# Fitting a minibinder to the helices of BLI1

A helical protein surface poses a mixed chemical problem. Its nonpolar side chains favor burial, while the charged groups around them need either water or a suitable partner. Here the target is biogenesis of lysosome-related organelles complex 1 subunit BLI1 from Candida glabrata, and the binder is a 77-residue helical miniprotein.

Target sequence: MIKQDVQKCVDALQDFVDKEIGESVNLFSCKSRANNELLLNIDEKFQLKDKDELHQLGEQKIENQNKLQEIRNKVEYYEKLLTELEEAQKELEVRYKLVSKSK

Starting binder: SGEEERDMQLIGEKIQELVQLFIEIAVNGKASKLTASQVDKIISDLDKLAEKTGNKNLMEALAKVKENFENIKRKSQ

A model of the two together, with the target as the first chain:
């Protein structure tokens, strides 16, 4: 009875971490595509437009790279947390079985 | 970005603490008054972090945790 309620609590917290990972990976993919589009635009604008626009695109590319690194760090952190929660849940299952059988 | 990273780390730390307390509750078969107070405090801290950050996923998770923890407290009496 209480084990089921605890399981639901832990599942809700693991689901939160799963959702954060999924959203961060999606954001990473979107920004990676945006950065690739900026690279293509720099090539085209270098041939067709003035130096100020090319400089602005270069700065935006650098900013996007910094944001991508921040997202990567966030994903790595949450993936580590998810692994630790899964290990804790496995330990709970083992300990619960031992308590149930020791009687 | 520094504040956002700090908030994320604090959320993660509190989630780890909360899960550890839930494991202890399941092993003991009940939540002691001390353990229940510790869980309530962590949930309150996470509520504040969810409101500060606007994190809807955390708000949804906390609603489920609160509902199921009320059942745990009732069954522990």
């Amino acid at each position: 009875m209480i084990k089921q309620d605890v399981q639901k609590c832990v599942d809700a917290l693991q689901d939160f971490v799963d959702k954060e990972i999924g959203e961060s990976v999606n954001l990473f993919s979107c920004k990676s595509r945006a950065n690739n589009e900026l690279l293509l635009n720099i090539d085209e604008k270098f041939q067709l437009k003035d130096k100020d626009e090319l400089h602005q695109l270069g700065e935006q590319k650098i900013e996007n790279q910094n944001k991508l690194q921040e997202i990567r760090n966030k994903v790595e952190y949450y993936e580590k947390l998810l692994t630790e929660l899964e290990e804790a849940q496995k330990e709970l299952e083992v300990r619960y079985k031992l308590v149930s059988k020791s009687k | 970005s520094g504040e956002e990273e700090r908030d994320m780390q604090l959320i993660g730390e509190k989630i780890q603490e909360l899960v550890q307390l839930f494991i202890e509750i399941a092993v003991n078969g009940k939540a002691s008054k001390l353990t229940a107070s510790q869980v309530d405090k962590i949930i309150s801290d996470l509520d504040k972090l969810a409101e500060k950050t606007g994190n809807k996923n955390l708000m949804e998770a906390l609603a489920k945790v609160k509902e199921n923890f009320e059942n745990i407290k009732r069954k522990s009496q």

All structures and effects on binding come from computational prediction, not measurement. Each round makes one or more replacements in the parent sequence, the best design so far, and is compared with it.

## Round 1: N57W+N68W

N57W+N68W, both in binder helix 3, is predicted to diminish binding. N57 lies against target F16 and K19 and hydrogen bonds to target E20 and E23. Tryptophan keeps the packing but loses those bonds, while W68 adds target D5 to the existing contact with target K8. The lost polar pairing is a plausible cost, though neither replacement is tested alone. The parent sequence stays.

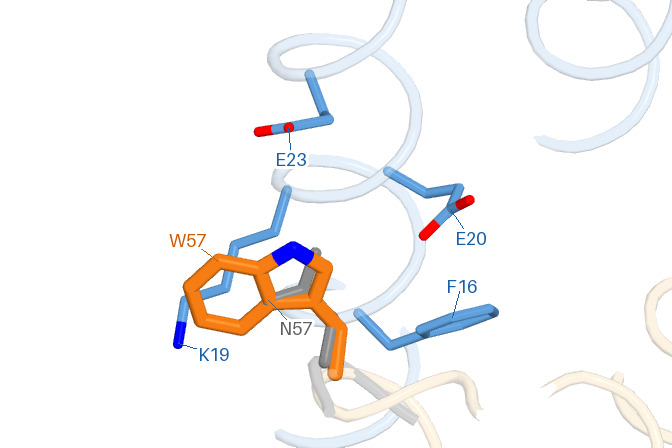
N57W beside target F16, K19, E20 and E23, with the old side chain in gray, the new one in orange and target residues in blue. Each close-up shows one of several predicted models, with close polar atoms joined by dashes; the discussion ignores those that don't recur across predictions.

## Round 2: M8Y+T35I

The pair M8Y+T35I is predicted to be advantageous. In binder helix 1, Y8 touches target K74, Y77 and Y78 as methionine does, and its hydroxyl allows a new hydrogen bond to the backbone of K74. Position 35, in helix 2, has no steady target contact as either residue. Tyrosine is thus the likelier contributor, and both replacements enter the parent sequence.

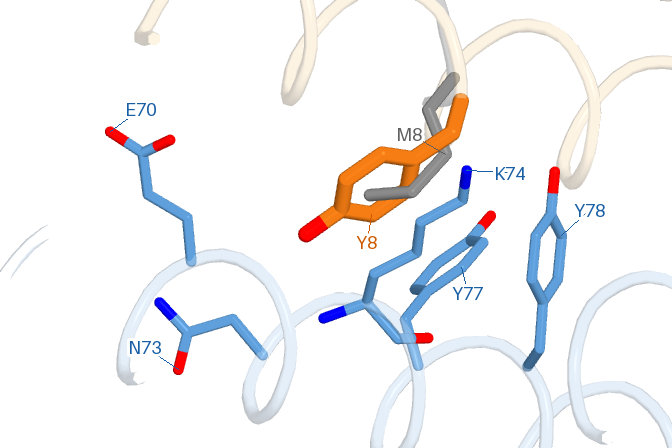
M8Y among target E70, N73, K74, Y77 and Y78.

## Round 3: Y8L

Y8L is predicted to be severely damaging. Leucine still reaches target Y77 and Y78 and makes a backbone hydrogen bond with Y77, but it loses target K74 entirely. Neighboring binder Q9 also loses its hold on Y77. Methionine and tyrosine both reach K74, which suggests that this site needs length as well as a nonpolar surface. Y8 is retained.

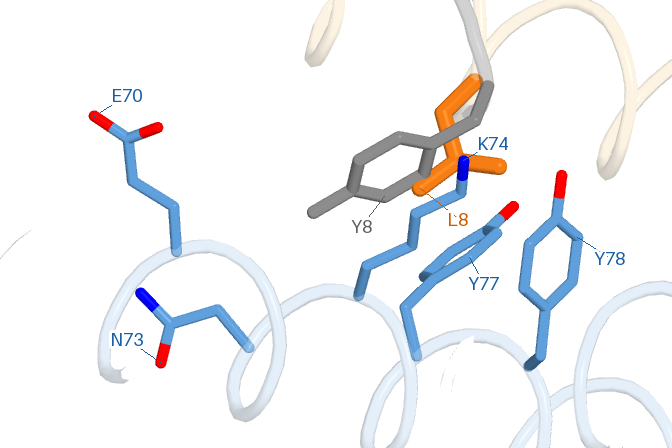
Y8L with target E70, N73, K74, Y77 and Y78.

## Round 4: N68P

N68P is predicted to be tolerated, with no clear change in binding. Binder N68 rests against target K8, and proline extends this to target D5 and C9. Proline lacks a backbone NH and usually strains a helix, which might offset the wider contact. The replacement is not adopted.

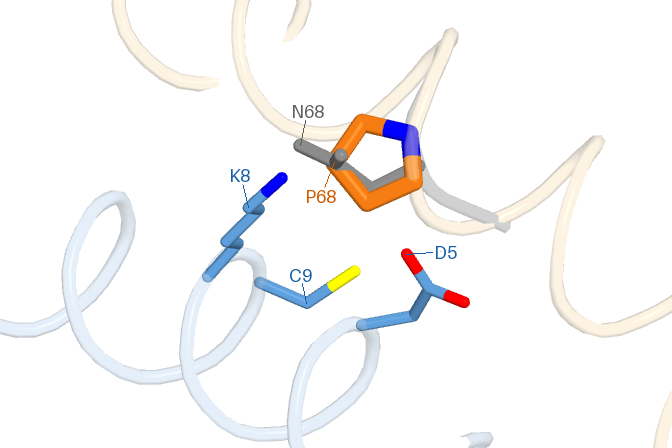
N68P next to target D5, K8 and C9.

## Round 5: F22I+L58Y

Combining F22I+L58Y is predicted to diminish binding sharply. In the parent sequence, binder F22 covers target C9 and L13, and binder L58 meets target F16. The variant cannot be placed reliably on the target, so its contacts are unknown. Branching near the backbone at 22 or a larger ring at 58 could upset the fit, and both are discarded.

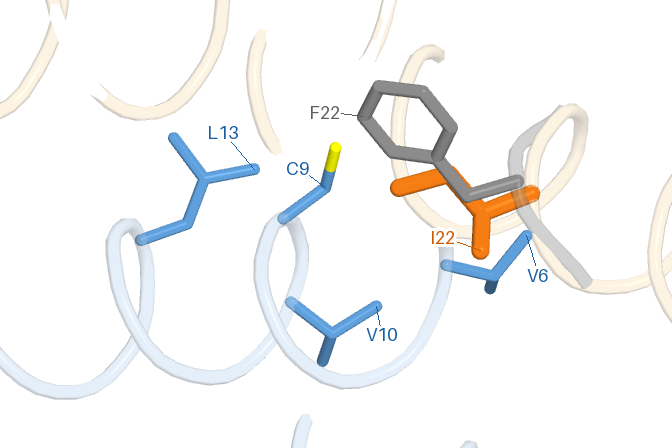
F22I near target V6, C9, V10 and L13, with the variant laid onto the earlier design's pose.

## Round 6: Q16K

On its own, Q16K is predicted to boost binding. Q16, in binder helix 1, touches target L81 and hydrogen bonds to target E84. Lysine turns that bond into a salt bridge, and binder E13 gains a hydrogen bond to target Y77. Matching the carboxylate with a positive charge probably explains the gain. K16 joins the parent sequence.

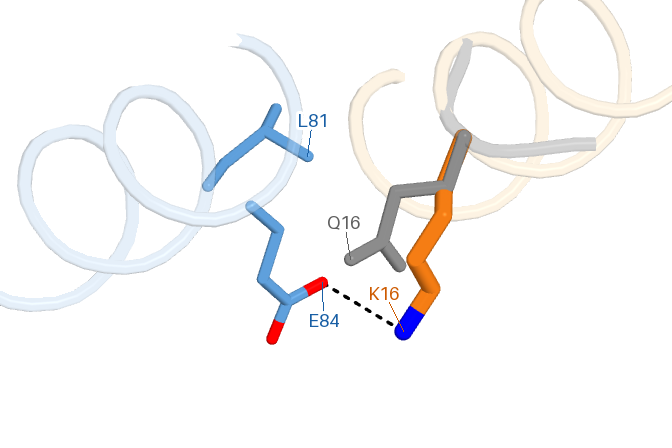
Q16K alongside target L81 and E84.

## Round 7: I42V

Predicted binding is essentially unchanged by I42V. This position in binder helix 2 has no steady target contact before or after losing a methyl group. New contacts elsewhere, binder V19 with target L13 and binder A26 with target Y96, bring no evident benefit. I42 stays.

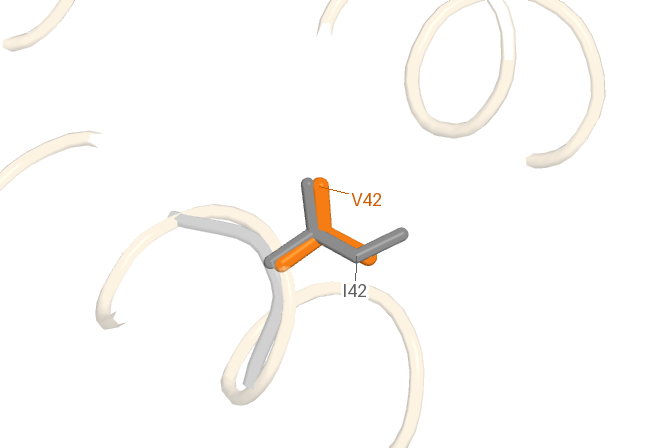
I42V, with no target residue close enough to be drawn.

## Round 8: I11L+I15V+Q20R+F22L

Together, I11L+I15V+Q20R+F22L in binder helix 1 are predicted to be advantageous. L11 keeps the contact with target F16. V15 retains target L13 and L85 but gives up F16, and L22 retains target C9 but gives up L13. Position 20 has no steady partner either way.

Elsewhere, binder E24 gains a salt bridge to target R95, and binder A26 reaches target K3. Smaller side chains may let the helix settle differently, but no single replacement can be credited. All four are carried forward.

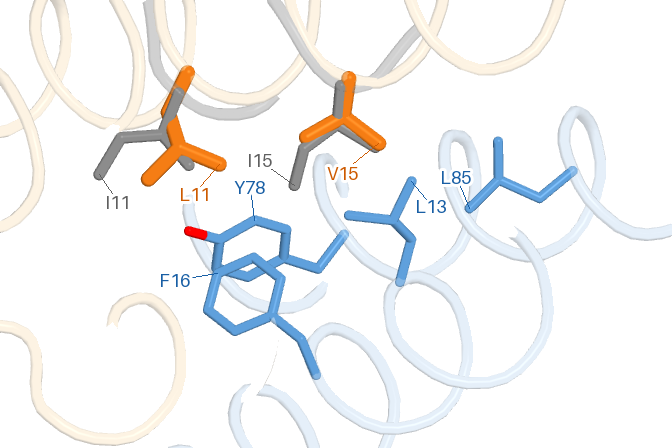
I15V and I11L with target L13, F16, Y78 and L85.

## Round 9: I23V+K75E

I23V+K75E is predicted to be damaging. Binder V23 still meets target A88 and L92. In binder helix 3, K75 forms a salt bridge with target D5, whereas E75 puts a negative charge beside that aspartate. Glutamate gains contact with target M1 and a hydrogen bond to the backbone of target I2, yet repulsion may outweigh these. A cost from valine cannot be excluded, and neither replacement is kept.

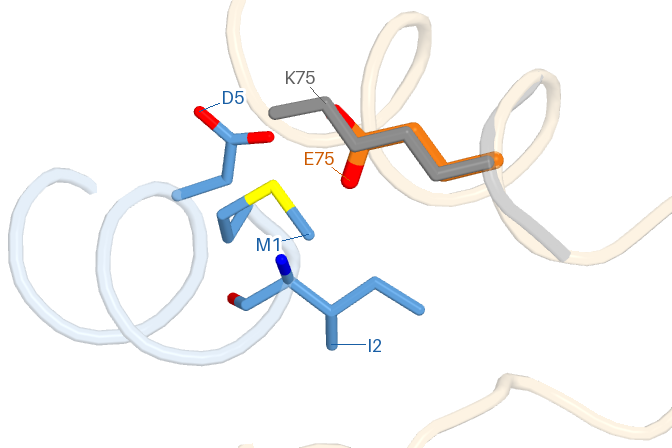
K75E close to target M1, I2 and D5.

## Round 10: V15A+V19I+A26F+A61N

A steep drop in binding is predicted for V15A+V19I+A26F+A61N. In the parent sequence, binder V15 touches target L13 and L85, V19 touches L85, A26 meets target K3 and V6, and A61 meets target F16. No dependable complex emerges for the variant. Crowding at 26, a cavity at 15 or a polar amide against F16 could each contribute. The parent sequence stands.

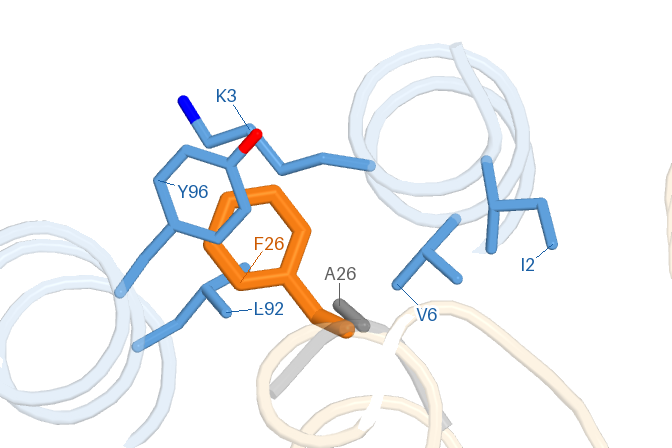
A26F amid target I2, K3, V6, L92 and Y96, with the variant superimposed on the earlier design's pose.

## Round 11: N28Q

N28Q is predicted to be neutral. It lengthens an amide side chain in binder helix 1 by one methylene, and neither form engages the target steadily. The parent sequence keeps N28.

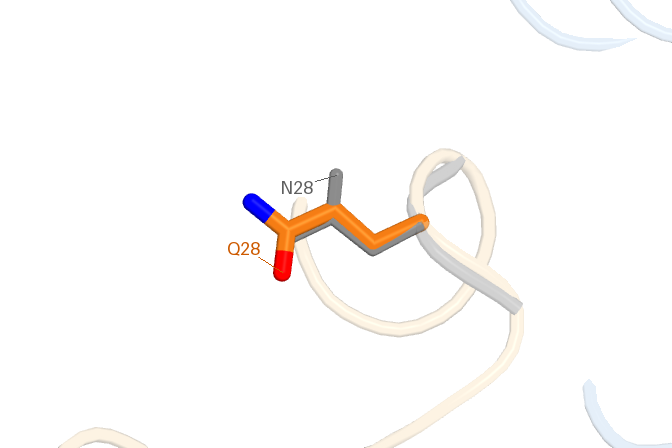
N28Q, with no target residue near enough to appear.

## Round 12: L18F+N57H

With L18F+N57H, binding is predicted to diminish. Binder F18 contacts target L13, as leucine does. Binder H57 preserves the contacts with target F16 and K19 and the hydrogen bond to target E23, but loses the one to target E20. Both variants at 57 lose that bond, hinting that asparagine suits this acidic spot, though each comes with another replacement. L18 and N57 remain.

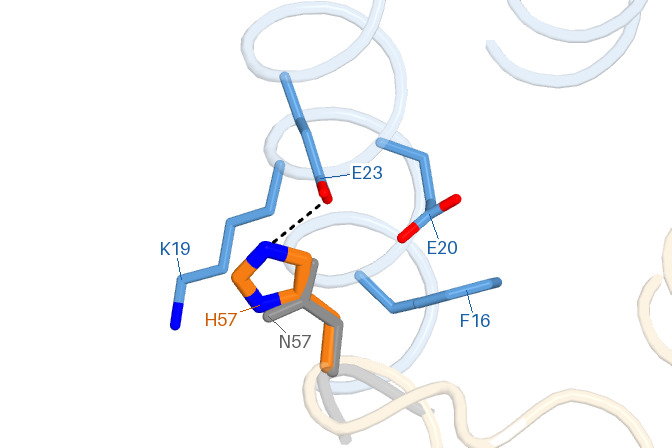
N57H facing target F16, K19, E20 and E23.

## Round 13: Q9N+L11I+V19I+I23V

The set Q9N+L11I+V19I+I23V, all in binder helix 1, is predicted to be highly damaging. N9 keeps a backbone hydrogen bond with target Y77 but no longer rests against it, and V23 keeps target L92 but loses target A88. I11 still meets target F16, while I19 spreads from target L85 to V10 and L13. Enlarging one position while shortening others may unsettle the helix, although the contacts single out no cause. None is adopted.

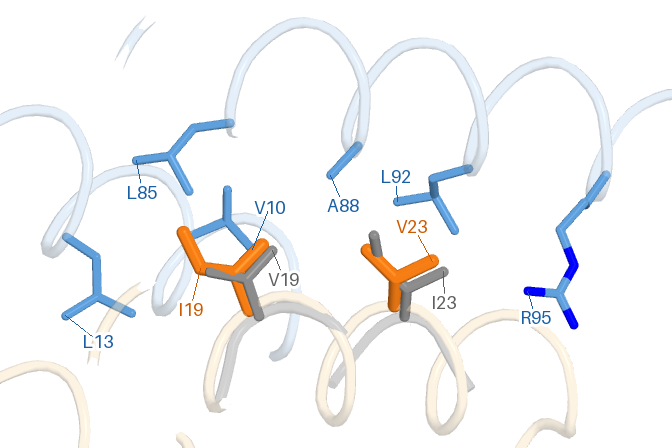
V19I and I23V with target V10, L13, L85, A88, L92 and R95.

## Round 14: E24A

E24A is predicted to diminish binding. E24, in binder helix 1, forms a salt bridge with target R95, while alanine makes no steady target contact. Binder I72 also loses target I2. Because the replacement comes alone, it gives fairly direct support for the value of this charge pair. E24 is kept.

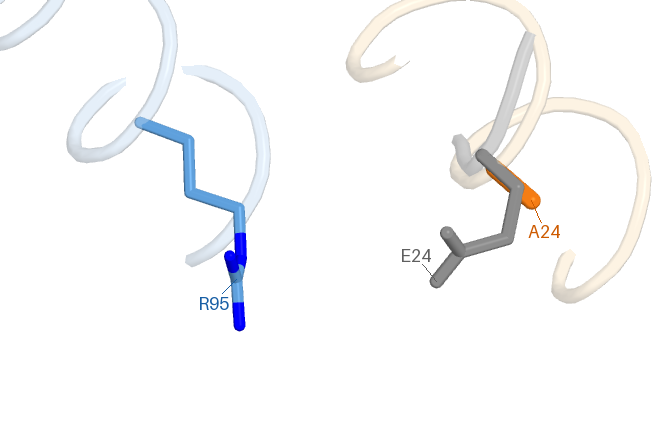
E24A opposite target R95.

## Round 15: Q9E+G12A+K16I+N68L

Q9E+G12A+K16I+N68L is predicted to damage binding badly. Binder E9 still touches and hydrogen bonds to target Y77. A12 leans on target L81, which glycine only grazes, and L68 adds target C9 to target K8. Binder I16 touches target E84 but cannot form a salt bridge. That loss fits round 6, though the added methyl at 12 could also shift the helix. The parent sequence is unchanged.

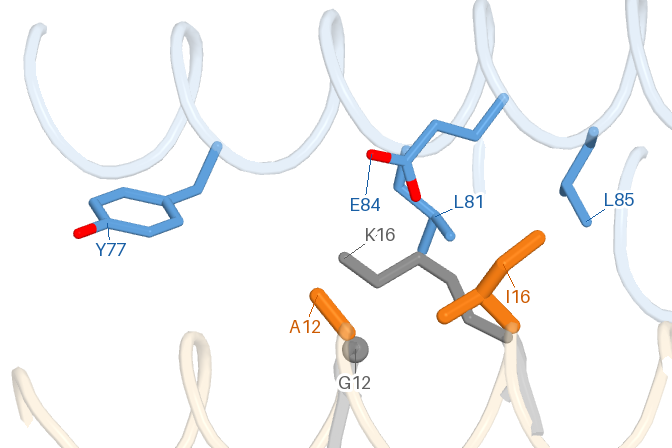
K16I and G12A beside target Y77, L81, E84 and L85.

## Round 16: V19W+L58V+A61M+N68Y

For V19W+L58V+A61M+N68Y, the prediction is a large loss of binding. Binder W19 extends from target L85 to V10, L13 and Q14, and binder M61 from target F16 to A12 and L13. V58 and Y68 keep their respective target partners, F16 and K8. Meanwhile, binder V15 loses L85 and A26 loses target K3, suggesting that the added bulk displaces existing packing. All four are set aside.

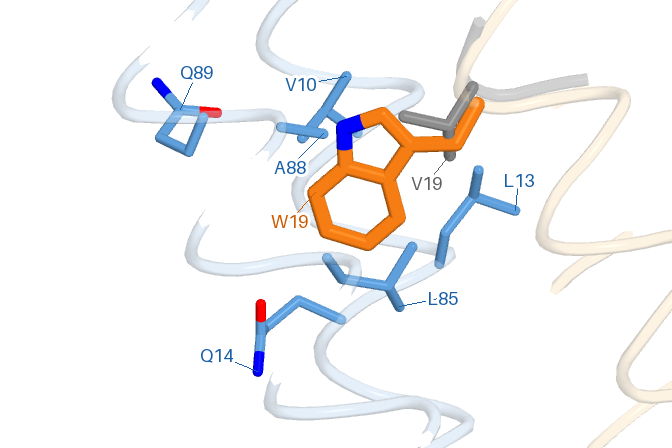
V19W among target V10, L13, Q14, L85, A88 and Q89.

## Round 17: V65A+I72G

V65A+I72G, both in binder helix 3, is predicted to be damaging. A65 keeps target C9 but no longer reaches target L13. I72 covers target I2, D5 and V6, whereas glycine only brushes I2 and D5. Less nonpolar burial is a likely cost, and glycine may also loosen the helix. Neither is carried forward.

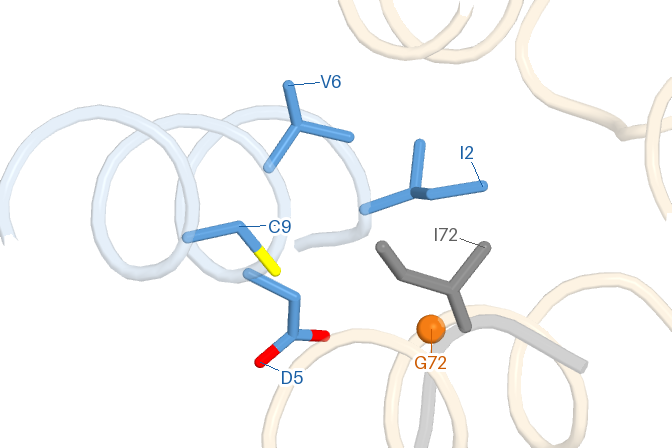
I72G near target I2, D5, V6 and C9.

## Round 18: S1K+E13Y+V15Y+E60W

S1K+E13Y+V15Y+E60W is predicted to diminish binding greatly. Binder K1 loses serine's backbone hydrogen bond with target E70, Y13 loses the hydrogen bonds to target Y77, and W60 loses the salt bridge to target K19. Binder Y15 trades target L85 for F16, V17 and L81, and hydrogen bonds to the backbone of target L13. Lost polar pairings and crowding at 15 may both matter. The parent sequence is retained.

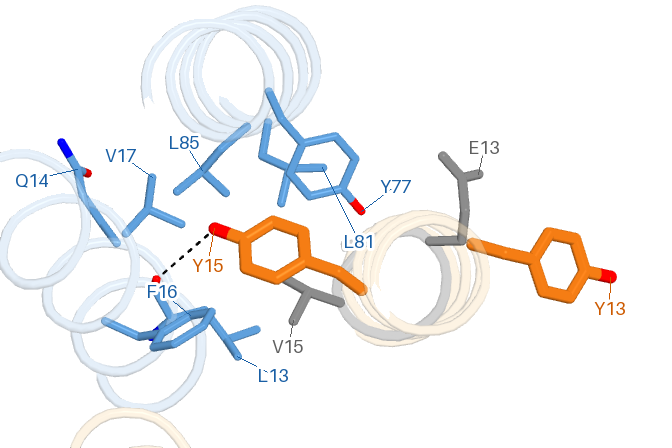
V15Y and E13Y with target L13, Q14, F16, V17, Y77, L81 and L85.

## The resulting design

The best design comes from round 8 and carries M8Y+I11L+I15V+Q16K+Q20R+F22L+T35I. It is predicted to bind far better than the starting binder, and its interface is modelled with confidence.

Final binder: SGEEERDYQLLGEKVKELVRLLIEIAVNGKASKLIASQVDKIISDLDKLAEKTGNKNLMEALAKVKENFENIKRKSQ

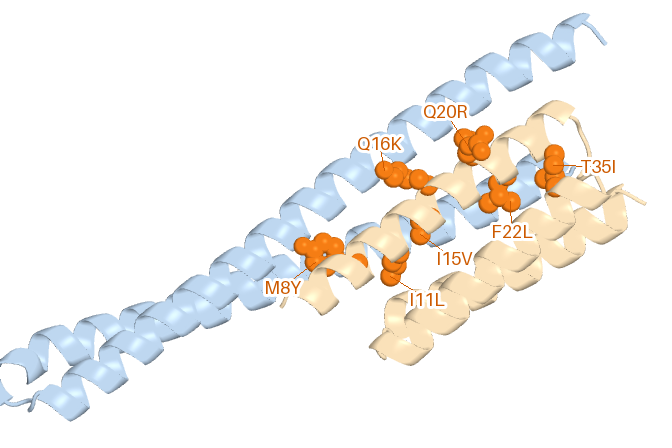
The whole final complex, with the target in pale blue, the binder in pale orange and side chains that differ from the start as orange spheres.

## What this target wants from a binder

The predictions favor modestly sized aliphatic side chains along the target's nonpolar face. In binder helix 1, L11, V15, L18, V19, L22, I23 and A26 cover target V6, C9, L13, F16, L85, A88 and L92. In helix 3, L58 and A61 meet target F16, while V65 and I72 cover the stretch from target I2 to L13. Most of these preferences are inferred from combined replacements.

Single replacements give firmer predicted support for tyrosine at binder 8, reaching target K74 and Y77, lysine at 16 opposite target E84, and glutamate at 24 opposite target R95. The models also favor keeping binder Q9 and E13 by target Y77, N57 by target E20 and E23, E60 by target K19, and K75 by target D5.

The predictions argue against leucine at binder 8, breaking these charge pairs, and combinations that put large rings at 15, 19 or 26 or strip back 65 and 72. Conservative changes at binder 28 and 42 make little predicted difference, and touching more target residues is no benefit in itself.